Side chains at the interface of a minibinder and a DUF3783 protein

The target is a DUF3783 domain-containing protein from Eubacteriales, and the sequence used here may be one domain of it: MRGATILVFHMERAKEKQIRLLCRRLNIEVIKVTAGDYQQKLGSLAGIVGFAKEAVEESDEFDGEMLIFSGMDSAAVDRFLEEYRKDGIEPVALKAVITPHNIFWTAEKVYRELEREHGSLH

The site is built mostly from loops, with contributions from strands and a helix. The starting design is a helical minibinder of 74 residues: NIPTRAEAEIAAKLLEKFFDRNPEILAEWAANGSLSPAHEEKLRAFFREELGGDEEMVEKGIDLMRAVGAHFHQ

Computed backbone of the complex, before any changes:
Amino acid sequence: MRGATILVFHMERAKEKQIRLLCRRLNIEVIKVTAGDYQQKLGSLAGIVGFAKEAVEESDEFDGEMLIFSGMDSAAVDRFLEEYRKDGIEPVALKAVITPHNIFWTAEKVYRELEREHGSLH
Amino acid sequence: NIPTRAEAEIAAKLLEKFFDRNPEILAEWAANGSLSPAHEEKLRAFFREELGGDEEMVEKGIDLMRAVGAHFHQ
Repeated sequence: MRGATILVFHMERAKEKQIRLLCRRLNIEVIKVTAGDYQQKLGSLAGIVGFAKEAVEESDEFDGEMLIFSGMDSAAVDRFLEEYRKDGIEPVALKAVITPHNIFWTAEKVYRELEREHGSLH
Repeated sequence: NIPTRAEAEIAAKLLEKFFDRNPEILAEWAANGSLSPAHEEKLRAFFREELGGDEEMVEKGIDLMRAVGAHFHQ
């Protein structure tokens, strides 16, 4: 997958549907990541060359929503977030872009890091 | 030549291992989408050691590093 893509984690069905309609309008592919894949690397989940899914254990570590942006520059992300707000969809606190720094991280590791940053004001 | 899927997977795992051992080089790659000639030579030596001197596979590994880096940096 080389185009604009959003990975969706642990999201209530009605909210996911709202996001899918928005993404369809913006020509963004949506990939739902299930618990069996939370320990997969981000590169694998986004379909980046060289990254394949591995045998991993199902994880119960996610207890909140997350969005991961792939193949989108800052302008594309900003446009998505502006349209998201205009559509009145409830915010998702934990968001990140796939980068060279995190492409090797598992989704679970990214989630925990974002959760730390969101919950910490130190 | 273009690596097979299996070859690309091997190269990506080794690239991750190299960057785990060399976080300053990972930072350079993340910032620039590429490596300096000296750091690329270090990566090549690492691939050579890990791949038992399979020079074709070593070059495919370098090509993967460059392709992934370019993807993020145009």

Nothing here has been measured: every structure and outcome comes from a computational prediction.

At the start, binder helix 1 lies against target G50, A52 and F104 and forms salt bridges with target K41 and E54. Helix 2 meets target P100, H101 and F104, while helix 4 reaches target V49, I98, T99, P100 and I103. Each step mutates the best design so far, called the reference, and is compared with it. All mutations are in the binder.

Step 1 is F72→W, in helix 4, where the phenylalanine rests against target I98, T99, P100 and I103. The predicted effect is negative. The complex cannot be placed reliably, so there are no new contacts to interpret, though the indole may simply be too bulky for this spot.

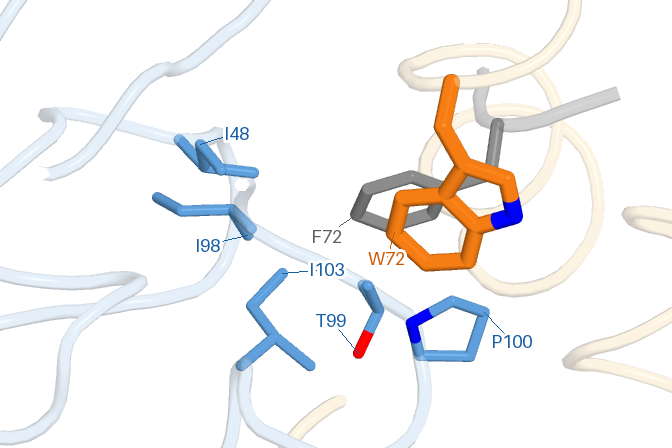
F72→W beside target I98, P100 and I103, with the old side chain in gray, the new one in orange and target residues in blue. Only one of the repeated predictions is pictured each time, with dashes for its possible hydrogen bonds; the text follows the consensus of the predictions, so the two can differ.

Step 2, F72→Y, adds a hydroxyl to the same ring on the same patch. Predicted binding is essentially unchanged, and the starting design remains the reference. The tyrosine keeps the old contacts, reaches target I48 and hydrogen-bonds to target S70, while binder L64 loses target V49. The gains and the loss may roughly cancel.

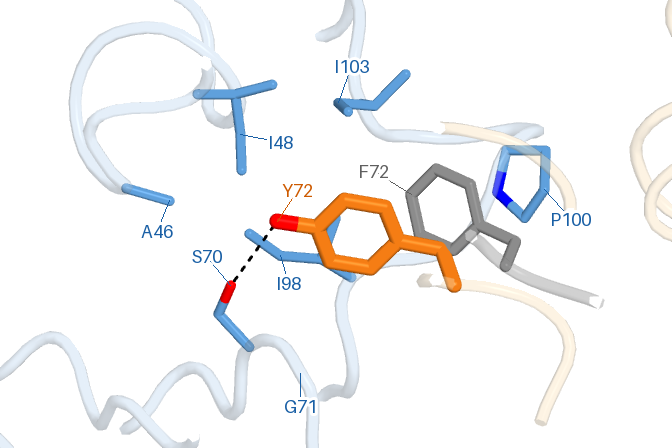
F72→Y with target I48, S70, I98, P100 and I103.

Step 3 combines F72→L, again on that patch, with W29→F in helix 2, where the tryptophan covers target P100 and F104. The calculation shows no clear preference, and neither mutation is kept. L72 touches the same residues as the phenylalanine, whereas F29 retains only target P100. Binder L26 also gains target P100, and binder H71 forms hydrogen bonds to target S70 and the R2 backbone. An aromatic ring appears to be dispensable at position 72.

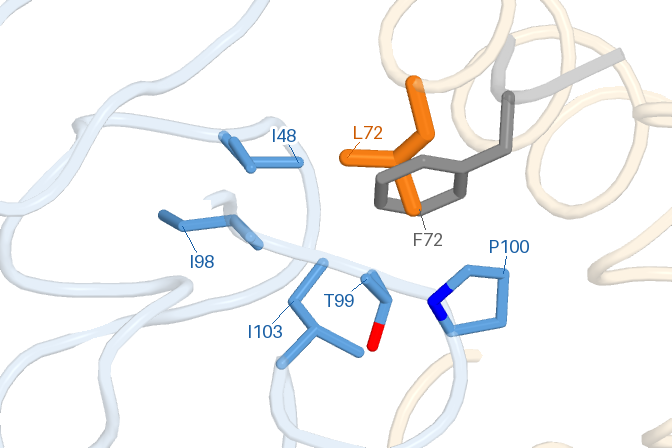
F72→L with target I98, T99, P100 and I103.

Step 4 pairs F72→L with its helix 4 neighbor H71→Y. The phenylalanine sits on the patch around target P100, and the histidine has no lasting target contact. The modelled interface improves greatly, and this variant becomes the reference. Y71 lies against target M1, I48 and G71 and hydrogen-bonds to target S70 and the G71 backbone. L72 holds target I98, P100 and I103, and binder V68 gains target M1 and I48. Tyrosine plausibly suits this mixed surface by offering both a broad ring and a polar tip, although this step does not separate the two mutations.

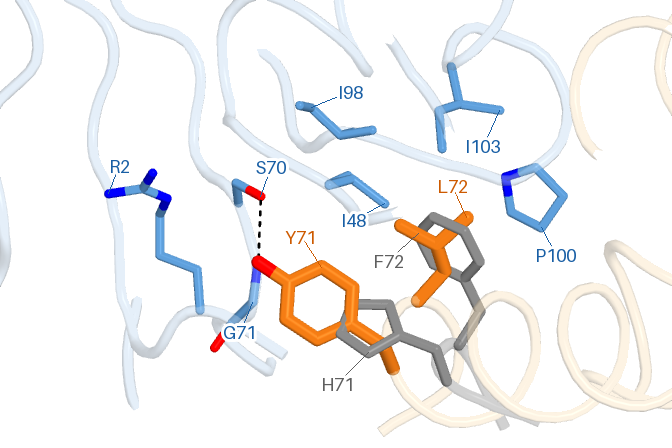
H71→Y and F72→L with target I48, S70, G71, I98, P100 and I103.

In step 5, L26→F replaces a helix 2 leucine that touches target P100 and H101. The calculation disfavors it, so leucine stays. F26 contacts only target P100, and binder V68 loses target M1. A rigid ring may fit this surface less closely than a branched side chain does.

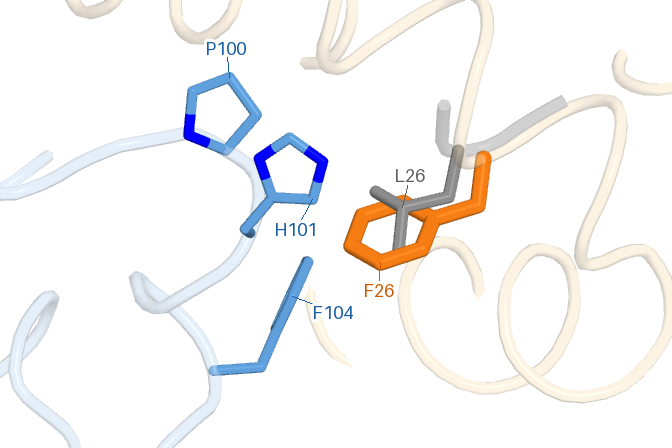
L26→F near target P100, H101 and F104.

Step 6, E9→Q, removes the charge from a helix 1 residue that lies against target A52. The predicted effect is about neutral, and the reference keeps E9. Glutamine makes the same contact, which suggests that the negative charge matters little here.

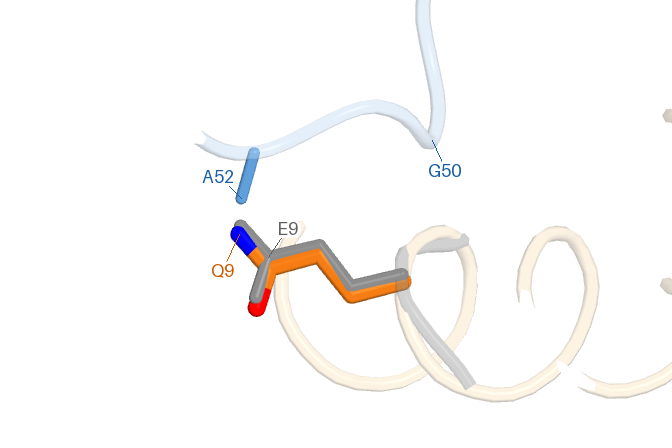
E9→Q near target G50 and A52.

Step 7 is Y71→E, replacing the tyrosine that spans target M1, I48, S70 and G71. Predicted binding is sharply reduced. Glutamate keeps only the contact with target I48, the hydrogen bonds vanish, and binder V68 loses target M1. This single mutation points to Y71 as an important part of the reference. A carboxylate probably cannot replace the ring's packing, and it is costly to strip of water beside nonpolar groups.

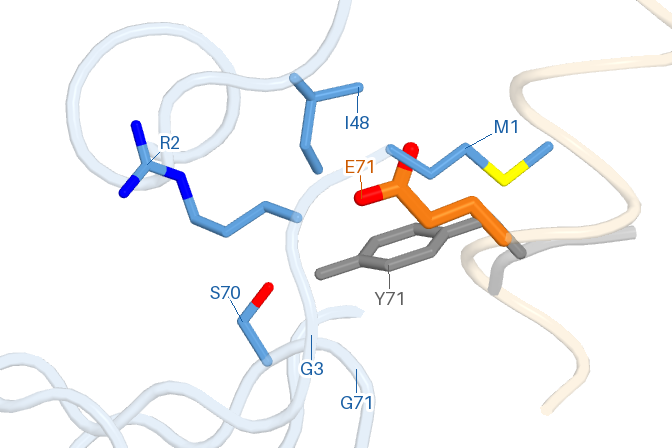
Y71→E among target M1, I48, S70 and G71.

Step 8, V68→L, lengthens a helix 4 side chain that touches target M1 and I48. It is predicted to boost binding and is carried forward. L68 keeps target M1 and exchanges I48 for F51. Binder E9 gains target G50 and Y71 gains a hydrogen bond to the target R2 backbone, while binder L64 eases away from target V49. Leucine's longer reach is a likely reason, and its greater preference for helices may also help.

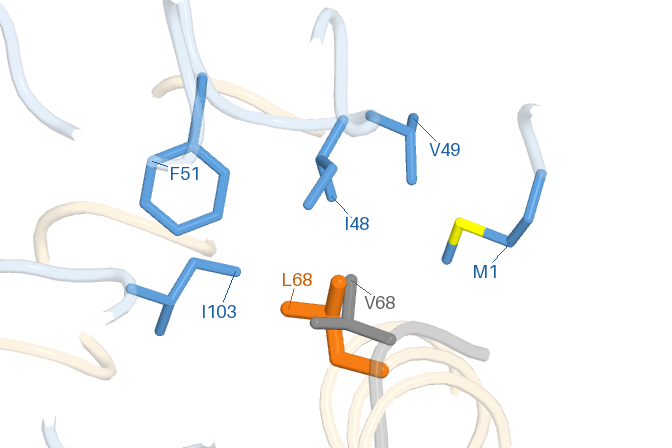
V68→L with target M1, I48, V49 and F51.

Step 9 makes E16→D and A30→R. In helix 1, E16 forms a salt bridge with target K41 and leans on target F104; in helix 2, A30 sits against target P100 and H101. The predicted effect is strongly negative, and both are dropped. No dependable arrangement of the complex emerges. Aspartate may be too short for the salt bridge, or arginine poorly suited to its surroundings, but the two effects cannot be told apart.

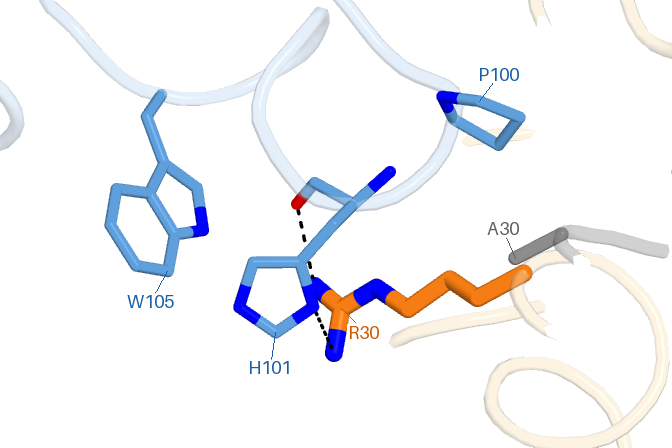
A30→R near target P100, H101 and W105.

Step 10 is L64→K, at a helix 4 leucine that now only grazes target V49. The modelled interface deteriorates, so L64 remains. The lysine hydrogen-bonds to the target V49 backbone and binder A12 gains target F51, but binder L68 loses target M1. The new hydrogen bond may not repay the cost of placing a charge in a largely nonpolar region.

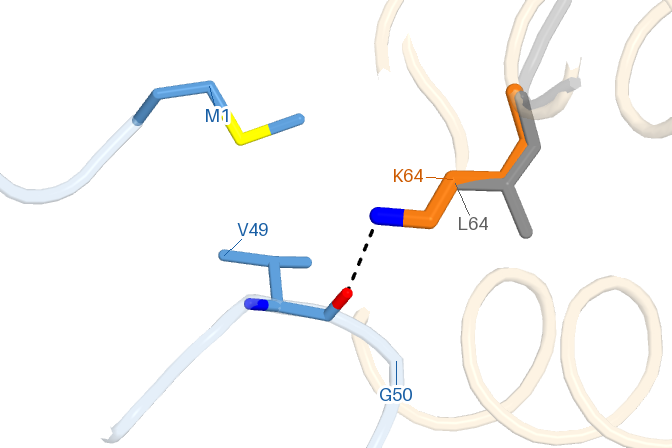
L64→K near target M1, V49 and G50.

In step 11, K13→Y replaces the helix 1 lysine that pairs with target E54. Predicted binding is reduced, and the lysine is retained. Tyrosine finds no persistent partner on the target, so the likely explanation is a salt bridge given up for nothing in return.

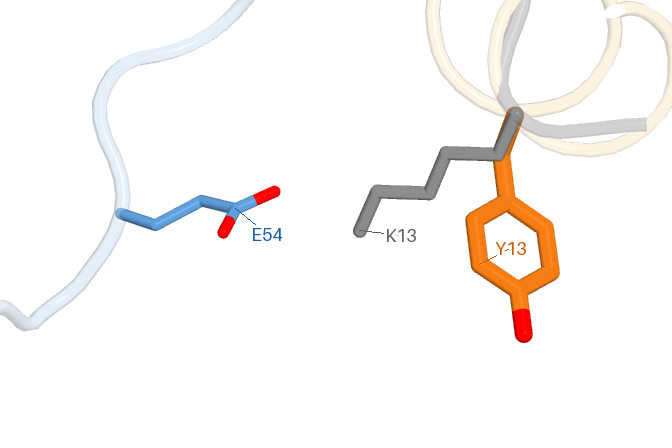
K13→Y beside target E54.

Step 12, A67→E, changes a helix 4 alanine in marginal contact with target M1. The modelled interface is neither better nor worse to any clear degree, and the reference stands. Glutamate also only brushes target M1, suggesting a position at the rim with room for a charged side chain.

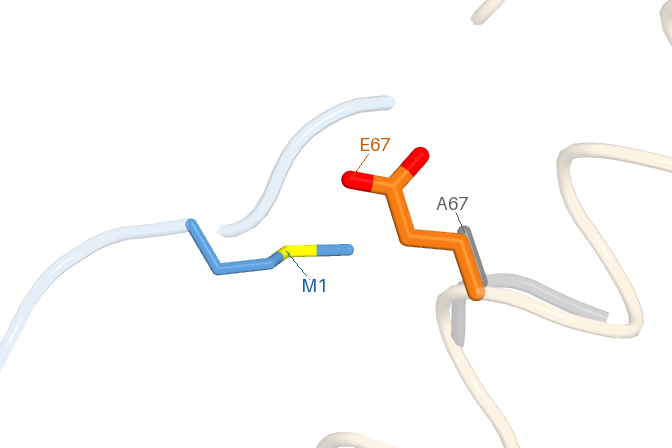
A67→E beside target M1.

Step 13 makes A8→T and E9→S in helix 1. A8 lightly touches target V49 and G50, and E9 lies along target G50 and A52. The pair is disfavored by the calculation. T8 sits more firmly on target V49 and G50, whereas S9 hardly reaches the glutamate's former partners. Serine may be too short, or the branched threonine awkward in a helix, and either could account for the result.

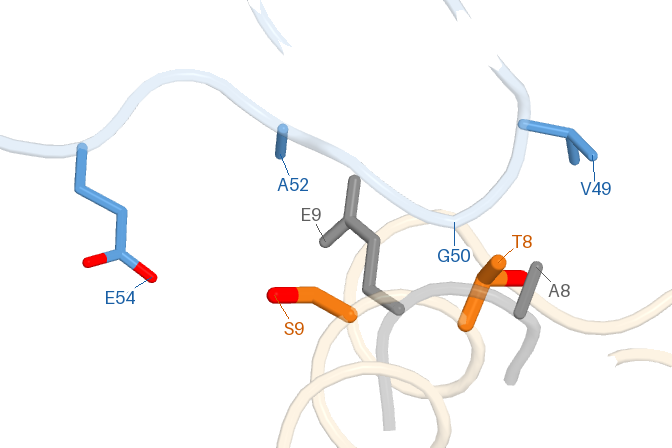
A8→T and E9→S with target V49, G50, A52 and E54.

Step 14 combines E9→D, at the contact with target G50 and A52, and Y71→I. The tyrosine here packs against target M1, I48 and G71 and hydrogen-bonds to target S70 and the R2 and G71 backbones. Together the mutations are predicted to diminish binding greatly. D9 sits close to the like charge of target E54, and I71 touches only target M1. Binder L68 loses target M1, although L64 regains target V49. Both repulsion and the loss of the tyrosine's interactions are plausible causes.

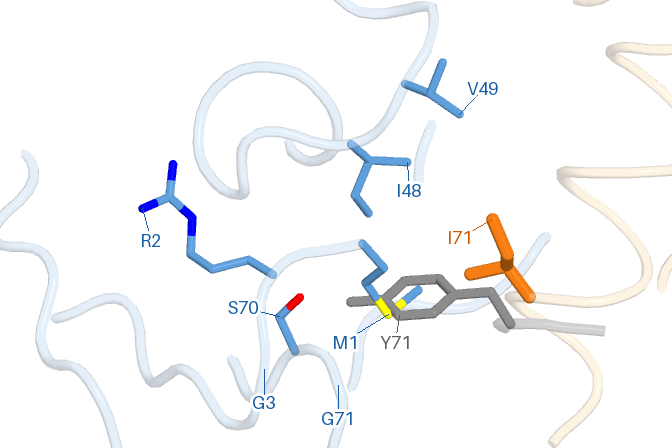
Y71→I among target M1, R2, I48, S70 and G71.

Step 15 is A27→D, at a helix 2 alanine that scarcely reaches target H101. Predicted binding is improved, and D27 joins the reference. The aspartate hydrogen-bonds to target H101, while binder A30 loses its contact with that residue. A short carboxylate seems well placed to accept a hydrogen bond from the imidazole, turning a marginal contact into a specific one.

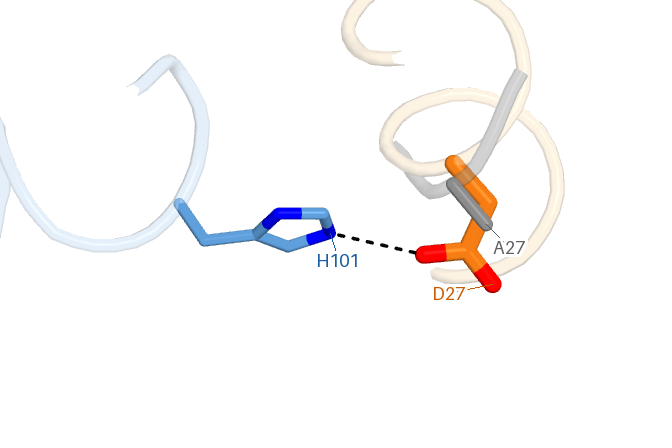
A27→D beside target H101.

Step 16 makes A30→Y and Q74→I. A30 rests on target P100, and Q74, in the binder's terminal loop, hydrogen-bonds to the target G71 backbone. The predicted effect is positive, and both are carried forward. Y30 spreads over target T99, P100 and H101, and I74 also meets target P100. Binder H73 now bonds to the target G71 backbone, while binder A12 and Y71 gain packing with target F51 and S70, respectively. In exchange, W29 loses target F104, L72 loses target I103, and Y71 loses its bond to target R2. Fuller burial of the target proline may explain the gain, though neither mutation can be credited alone.

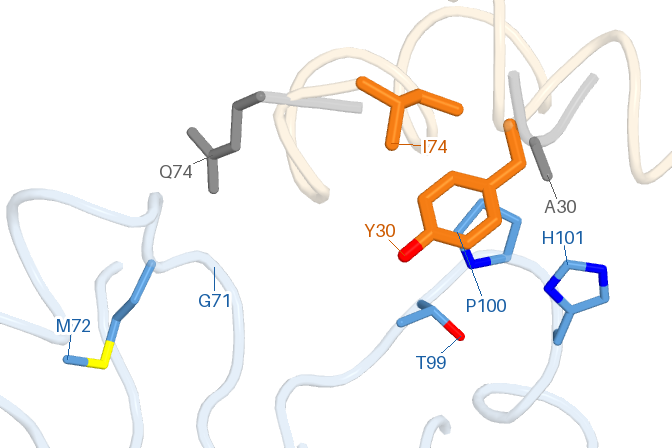
A30→Y and Q74→I with target G71, T99, P100 and H101.

Step 17 introduces A8→Y and E9→H, where the alanine skims target V49 and G50 and the glutamate contacts target G50 and A52. The modelled interface deteriorates markedly, leaving the reference as it is. Y8 packs against target V49 and G50, and H9 hydrogen-bonds to target E54 and the A52 backbone. Binder Y71 recovers target R2 and L72 recovers target I103, but the contacts gained by binder A12, Y71 and H73 in step 16 disappear. Binder K13 also comes near the like charge of target K41. The rings may shift helix 1 at a cost that outweighs their local contacts.

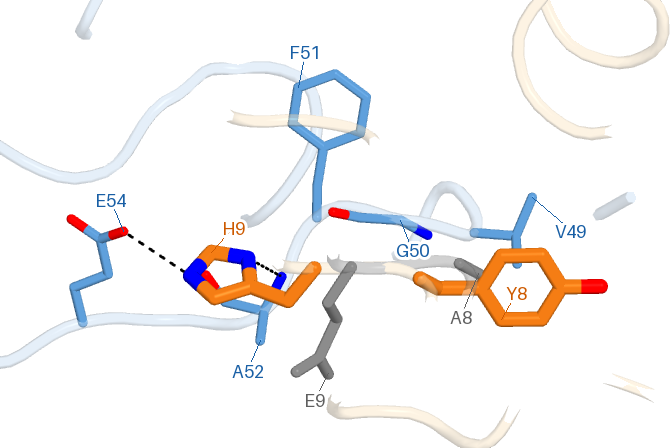
A8→Y and E9→H with target V49, G50, A52 and E54.

Step 18 couples A8→M, at the light contact with target V49 and G50, with F19→K, which replaces a helix 1 ring lying against target F104. The calculation strongly disfavors the pair. M8 contacts target V49, K19 contacts target H101 and F104, and binder L15 gains target F104. However, the salt bridge from K13 to target E54 breaks, Y30 loses target H101, and Y71 loses its packing with target S70. Extra bulk at position 8 or a charge beside the target's aromatic ring could each be responsible.

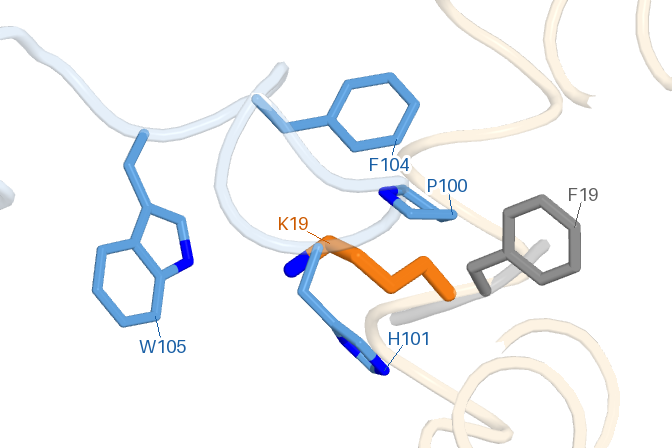
F19→K near target P100, H101, F104 and W105.

The best design overall is the one from step 16. It carries A27→D, A30→Y, V68→L, H71→Y, F72→L and Q74→I, its modelled interface is confident, and its predicted binding is greatly improved over the start. Its sequence is: NIPTRAEAEIAAKLLEKFFDRNPEILDEWYANGSLSPAHEEKLRAFFREELGGDEEMVEKGIDLMRALGAYLHI

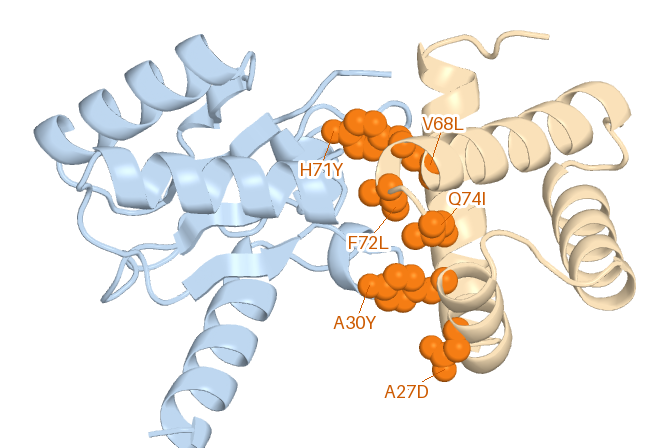
The final complex, with the target in pale blue, the binder in pale orange and side chains that differ from the start as orange spheres.

Against this target, the predictions favor a tyrosine at binder position 71, packing against target M1 and I48 and hydrogen-bonding to target S70 and nearby backbone. Around it they favor nonpolar side chains: leucine at 68 to reach target F51, leucine at 64 beside target V49, and a moderately sized residue such as leucine at 72 against target I98 and P100. Target P100 and H101 form a second focus, covered by binder L26, W29 and the jointly tested Y30 and I74, with D27 as a hydrogen-bond partner for the histidine. Along helix 1, they favor K13 opposite target E54 and accept glutamate or glutamine at 9. The best design also keeps a small A8, E16 opposite target K41 and F19 against target F104, though the evidence for these comes only from paired mutations.

The predictions argue against glutamate at binder position 71, lysine at 64, tryptophan at 72, phenylalanine at 26 and tyrosine at 13, and against every tested pair that enlarges position 8. Overall they favor close nonpolar packing with well-placed polar partners, and they do not reliably reward an added hydrogen bond when contacts elsewhere are lost.